User: The target is subunit A of an archaeal glutamine-hydrolyzing GMP synthase. Where does my 79-residue minibinder sit on it?

Target: MKELDLPILGICLGHQVMALAYGGKVRTGSAGGYAAVEIEIIDEDDILKGLGHKTSVWASHADEVSALPPDFIRLARSRICEIEAMKHKTKPLYGVQWHPEVSHTEKGNELFINFFEVCRGFRKA

Starting binder: MSKEKMKFIYNGVPFYALRIYNDDGTLLAMIIGPPASENYEFDEDELENVINIFRERGARVEFDGEVSYSDFEEFLRRQ

The two are predicted to dock like this:
Amino acid sequence: MKELDLPILGICLGHQVMALAYGGKVRTGSAGGYAAVEIEIIDEDDILKGLGHKTSVWASHADEVSALPPDFIRLARSRICEIEAMKHKTKPLYGVQWHPEVSHTEKGNELFINFFEVCRGFRKA
Amino acid sequence: MSKEKMKFIYNGVPFYALRIYNDDGTLLAMIIGPPASENYEFDEDELENVINIFRERGARVEFDGEVSYSDFEEFLRRQ
């Protein structure tokens, strides 16, 4: 309890490193690649607010998070990647496997805006 | 943004951070990941778009192209 938790968004390999650091697992995904992929959003709150139940994102990976770390929940999935997004249950730690920063991803800007709002809300608490 | 800021590597993949600061200078948040392309080249317009999302909302953003894997992993374990 020496410092406030810092909000962190891990993108692609950042998502995977976050998973490994917290006790999850990463393995080579058989269906990864460099393509538009439809994802199903399981939890439309927090950083995924307003993205809808399904949306198209740009995938650029060969590996995937294969086991969720303890104290994390899954936020999204796809046919090729079971854990497309995750968040820590109590800390403002978020990971997404896709690239919201590229123009091929639908509503990527909304994800970044949502993340900023989470950051502002966390600091106010 | 210069390509020198894209030189840090995690298992052969460059790794960068966007550090987002409050207007009082304290660190608000970090965004960490690699470029989307296989050749590890970053699209400067896409990066600037992300930075502007935060900048337009009152934040100051720094790009850090020298994040090491061990620095990031250690930082996460100390959270």

Reply: The binder's second strand pairs with the target strand around L9 and I11. Binder helices 1 and 3 cover the target helix from L13 to Y22, while helix 2 meets target F112, I113 and F116. All structures and binding effects here are computed estimates, not measurements.

User: Each round builds on the parent, the best design so far. What do R57D and Q79R do?

Reply: They are predicted to weaken binding greatly. In helix 2, D57 gains a salt bridge to target R120 but loses arginine's contact with target I113. At the binder's tail, R79 gives up hydrogen bonds to target L6 and K91. The start remains the parent.

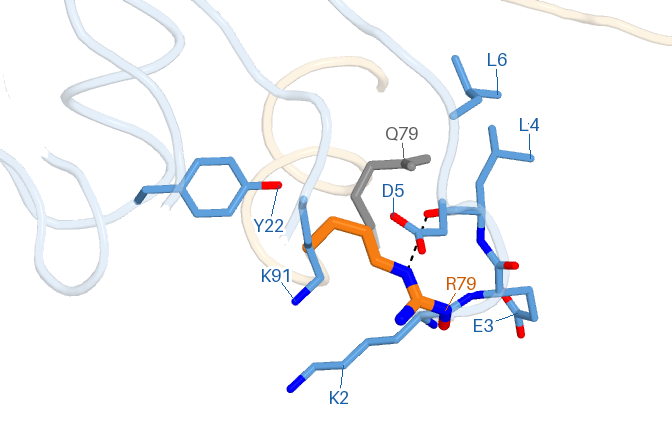
Q79R near target L6 and K91, with the old side chain gray, the new orange and target residues blue. Throughout, dashed lines are the polar contacts of just the one model drawn; the text goes by what most predictions agree on, which may be fewer bonds.

User: What about Y10N, S37Y and E73Y?

Reply: This design is predicted to bind more tightly and becomes the parent. Loop residue Y37 reaches target V102, and Y73 in helix 3 covers target V17, L20 and A21, where glutamate only grazed A21. The added nonpolar contact probably outweighs position 10 losing target L13 and V17.

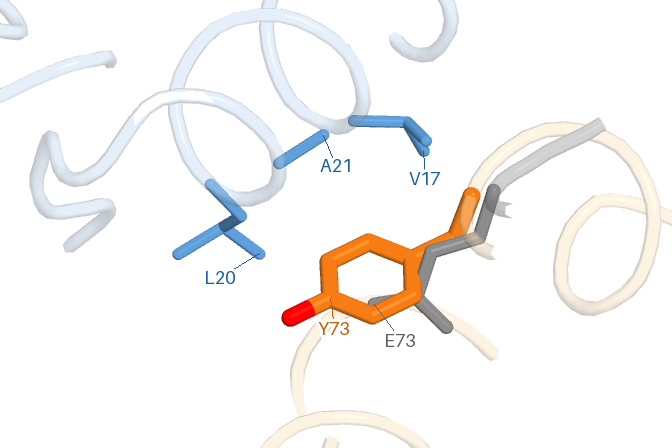
E73Y beside target V17, L20 and A21.

User: And F15L, I32V and V50E?

Reply: Predicted binding is about the same, so the parent stays. Binder L15 still touches target L13, and E50 still touches target F112. V32 preserves the strand pairing, whose hydrogen bonds come from the backbone.

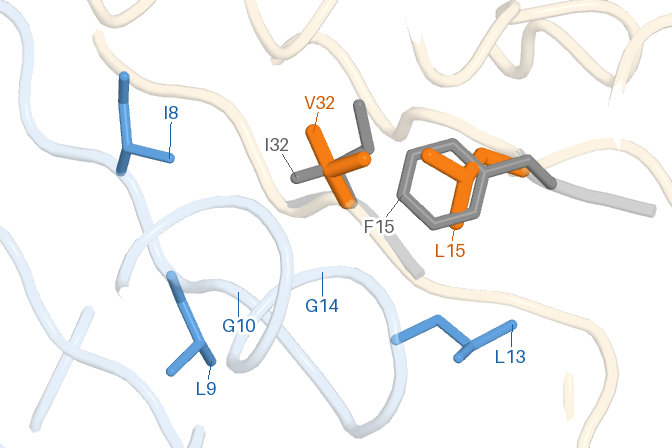
I32V and F15L near target I8, L9 and L13.

User: How do F54W and Y73M fare?

Reply: The modelled interaction gets weaker, and neither is kept. Both residues retain their target partners, but binder L28 loses target F116. The larger tryptophan in helix 2 may disturb packing around that shared ring.

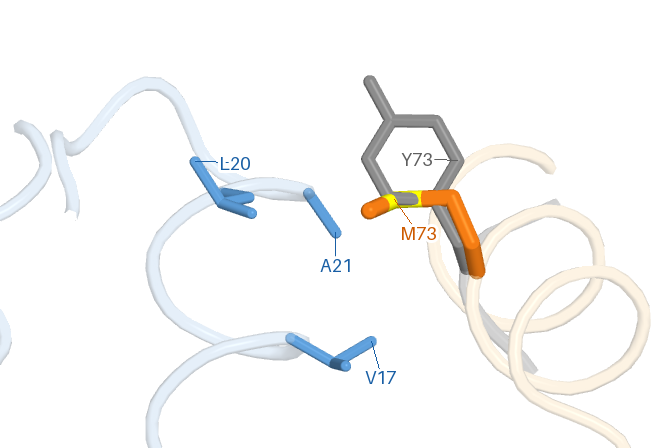
Y73M beside target V17, L20 and A21.

User: What happens with P34S and I53A?

Reply: Little difference in binding is expected, and the parent stands. Loop residue S34 trades contacts with target C12 and H99 for a hydrogen bond to the target L13 backbone. A53 sheds most of isoleucine's packing, which is either dispensable or compensated here.

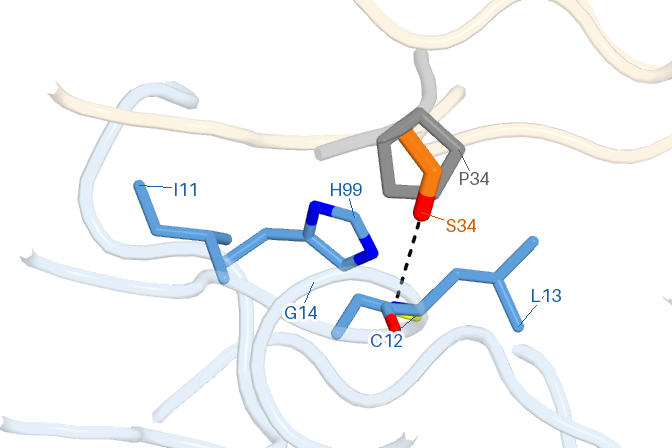
P34S near target C12, L13 and H99.

User: And I53Q, R57F and R77L?

Reply: Together they are expected to hurt, and are dropped. Binder positions 53 and 57 both leave target I113, and L77 loses arginine's hydrogen bond to the target A21 backbone. New contacts from F57 to target R120 and R123 apparently cannot compensate.

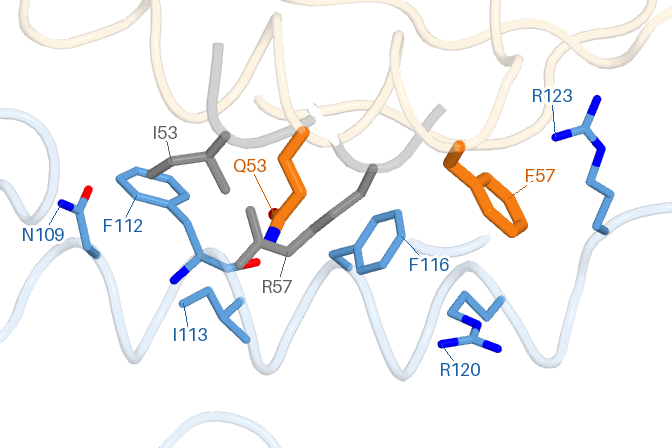
R57F and I53Q near target I113, F116 and R123.

User: What follows from A36Y, V50K and Q79E?

Reply: This variant is predicted to bind more weakly, so it is set aside. K50 adds a hydrogen bond to target N109, but Y36 loses alanine's contacts with target S60 and H99, perhaps because the ring is too bulky for that loop. E79 makes no lasting contact.

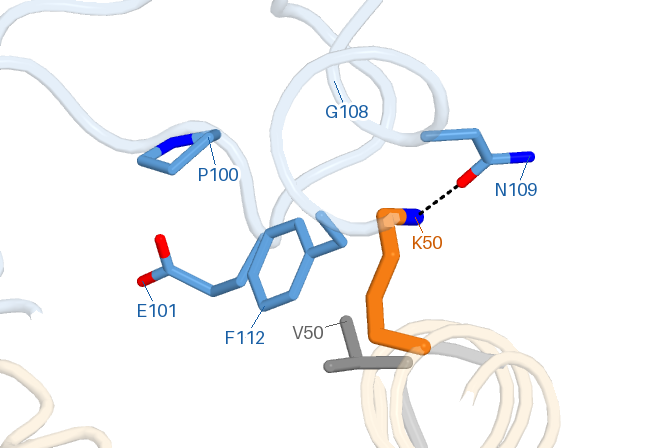
V50K near target E101, N109 and F112.

User: What about I9A and V50A?

Reply: The modelled interaction is essentially unchanged, and the parent is retained. Binder A9 loses target V17 and L20, while A50 still reaches target F112. Neither larger side chain seems essential.

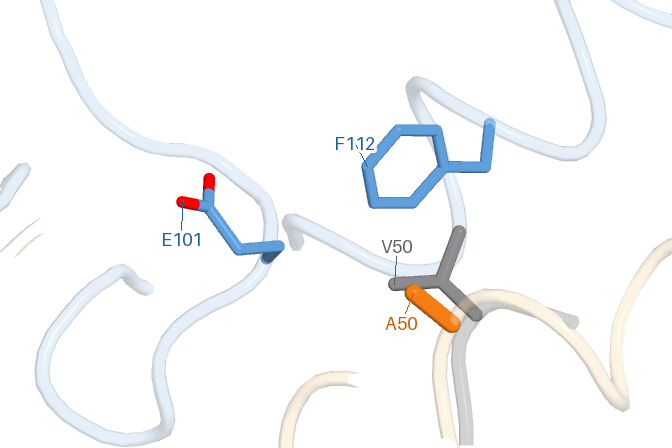
V50A beside target E101 and F112.

User: And I53H with R57L?

Reply: The pair is predicted to weaken binding and is discarded. H53 loses target N109 and F112, and L57 loses target I113. Arginine's long carbon chain may span this hydrophobic patch better than leucine can.

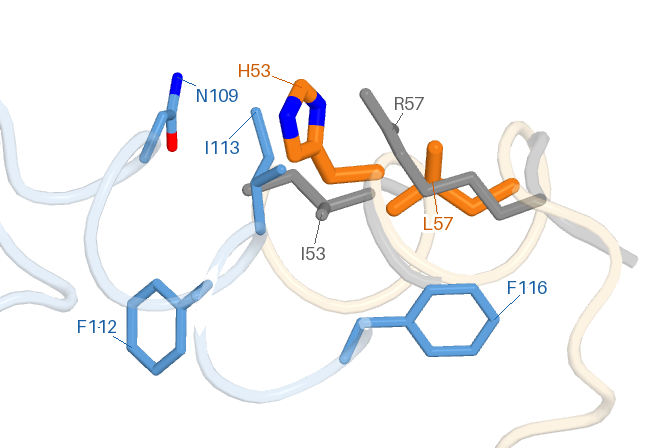
I53H and R57L near target N109, F112, I113 and F116.

User: What do N10Y and G33S do?

Reply: They are predicted to strengthen binding, giving a new parent. Where asparagine had no stable contact, the restored tyrosine in helix 1 lies along target L13, V17 and L20 and hydrogen-bonds to target Q16. A ring with a polar tip suits that mixed surface. Strand residue S33 also settles against target I11, so either change may contribute.

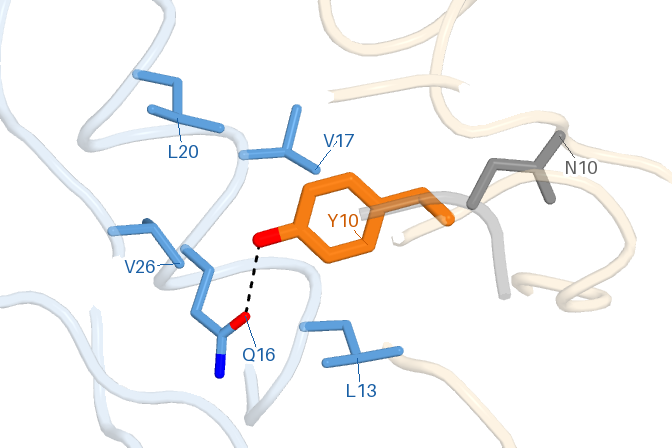
N10Y beside target L13, Q16, V17 and L20.

User: How about R57Y and Y73F?

Reply: Weaker binding is predicted, so neither carries forward. F73 keeps tyrosine's partners, whereas binder Y57 and I53 both lose target I113. That suggests position 57 is responsible, although this round does not isolate it.

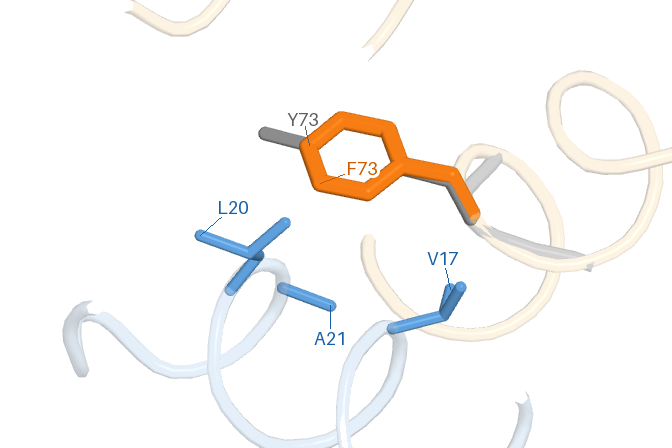
Y73F beside target V17, L20 and A21.

User: And L28F with L47I?

Reply: Modelled binding holds about level, leaving the parent in place. On the strand, F28 adds target R120, but binder A29 and A59 lose target C119 and F116 respectively, possibly an even trade. I47 only brushes target E101.

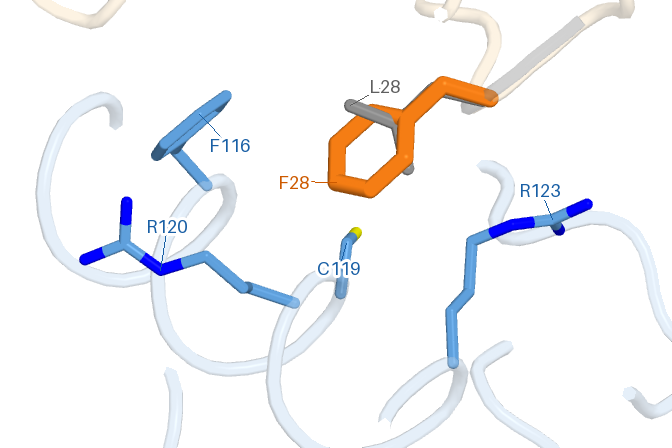
L28F near target F116, C119, R120 and R123.

User: What if L28F comes with I32L?

Reply: That combination is expected to hurt and is not kept. F28 behaves as in the previous round, which casts suspicion on I32L. Its backbone hydrogen bonds survive, so the contacts offer little explanation, but beta-branched isoleucine and valine generally suit strands better than leucine.

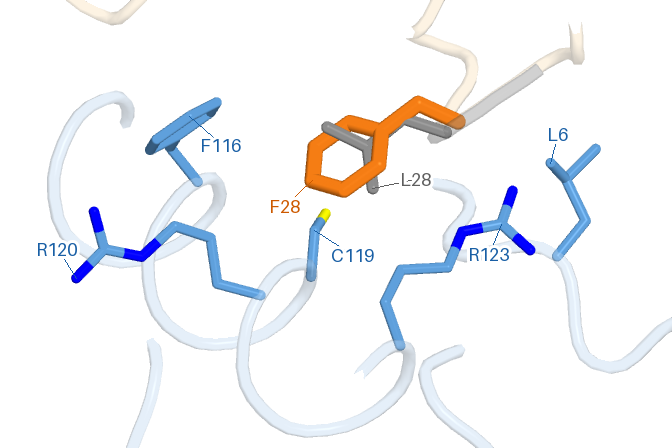
L28F with target L6, F116 and R120.

User: What about Y10L and Q79R?

Reply: The modelled interaction weakens, and the parent stays. L10 loses all of tyrosine's packing and its hydrogen bond to target Q16. R79 gains hydrogen bonds to the target backbone at L4 and L6, apparently too little in return.

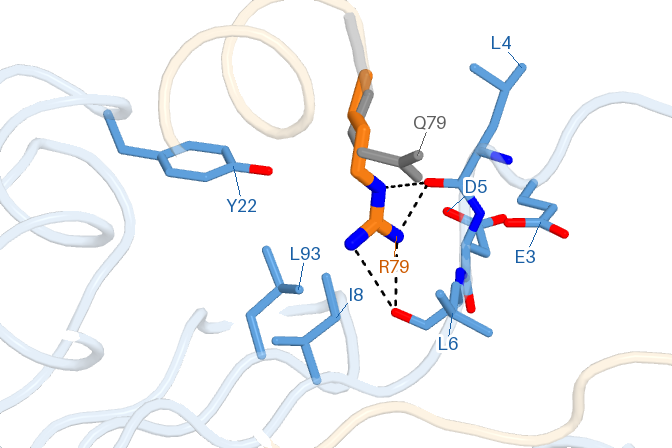
Q79R near target L4, L6 and I8.

User: And L28F, I32L and P34N together?

Reply: They are predicted to weaken binding and are dropped. N34 gains a hydrogen bond to the target L13 backbone but leaves target H99, while binder Y10 slips off target V17 and L20. The other two changes were already unfavorable together, so asparagine's role is unclear.

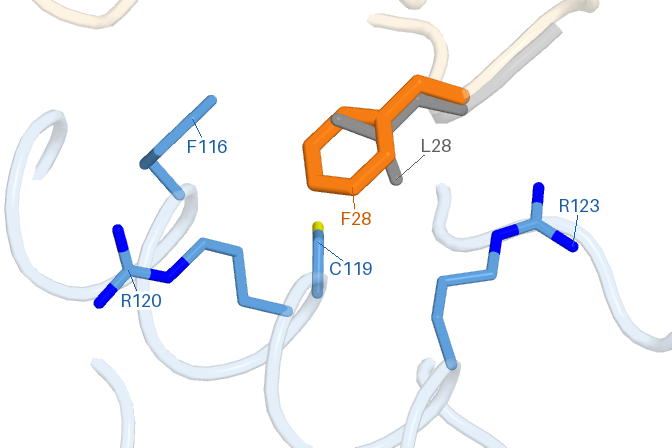
L28F beside target F116, C119, R120 and R123.

User: How do N11D, F15K and L28F fare?

Reply: This design is expected to bind more weakly and is passed over. Position 11 stays off the interface, but K15 loses phenylalanine's contacts with target L13 and V17. A charged side chain probably suits that nonpolar patch poorly.

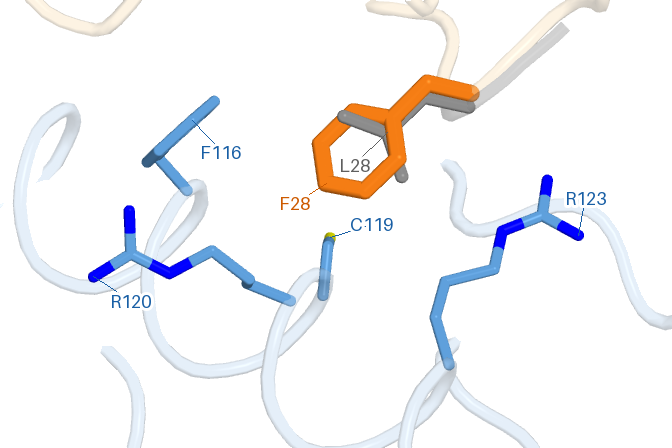
L28F among target F116, C119, R120 and R123.

User: What about F15Y, L28P and E46D?

Reply: The modelled interaction gets much weaker, so none is kept. P28 leaves target F116, C119 and R123 for L6, and proline may distort the strand. In helix 2, the shorter D46 loses glutamate's hydrogen bonds to target S103, while loop residue Y15 loses target V17.

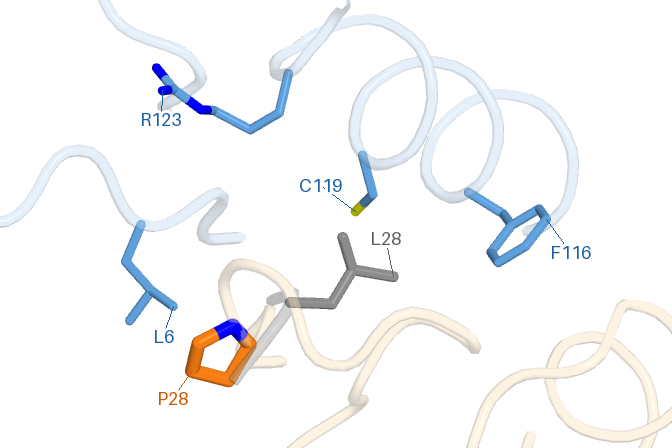
L28P near target L6, F116, C119 and R123.

User: And I53W with L76A?

Reply: These are expected to hurt badly, and the parent stands. In helix 3, A76 loses leucine's packing against target M18, A21 and Y22, probably leaving a hollow. The bulky W53 loses target I113 and may share the blame.

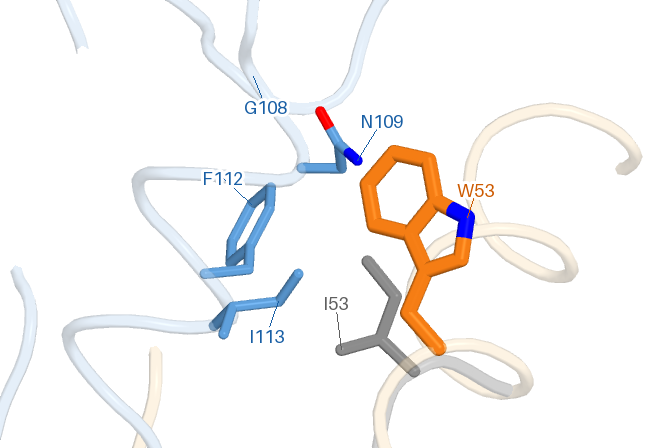
I53W near target N109, F112 and I113.

User: What do F15K, L28F and E46D do?

Reply: The design is predicted to bind far more weakly and is discarded. K15 again loses target L13 and V17, and D46 its hydrogen bonds to target S103. The drop exceeds that of the round with N11D in place of E46D, suggesting that glutamate's reach matters.

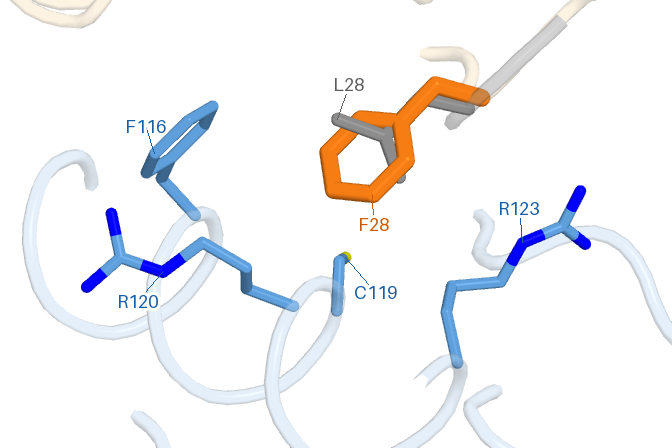
L28F with target F116, C119, R120 and R123.

User: Which design comes out best, and what does this target want?

Reply: The best carries G33S, S37Y and E73Y, with Y10 restored. It is predicted to bind far more tightly than the start, with a confidently modelled interface.

Its sequence: MSKEKMKFIYNGVPFYALRIYNDDGTLLAMIISPPAYENYEFDEDELENVINIFRERGARVEFDGEVSYSDFYEFLRRQ

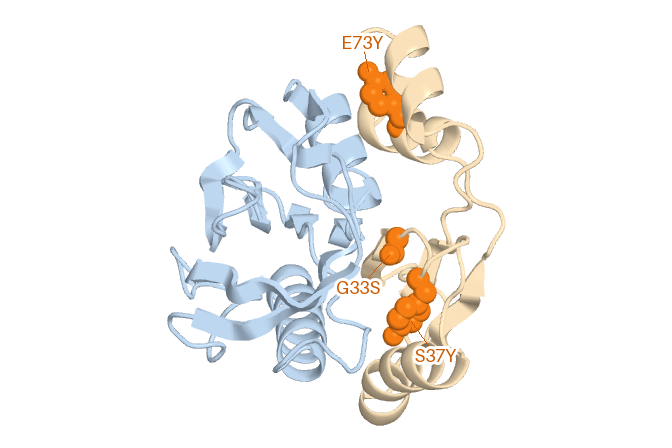
The whole complex, with the target pale blue, the binder pale orange and side chains differing from the start as orange spheres.

Because changes came in groups, preferences at single positions are inferences. The predictions favor a binder strand paired through M30 and I32, with hydrophobic I31 against target F112 and F115, a beta-branched residue at 32, and leucine or phenylalanine at 28.

Over the target helix from L13 to Y22, they favor tyrosines at binder positions 10 and 73, a nonpolar side chain at 15 and leucine at 76. Elsewhere, they favor a small residue at 36, Y37 against target V102, E46 reaching target S103, and R57 spanning target I113 and F116.

Binder positions 9, 50 and 53 appear to tolerate alanine. The predictions argue against proline at 28, lysine at 15, shorter side chains at 46 or 76, and every replacement tried for R57.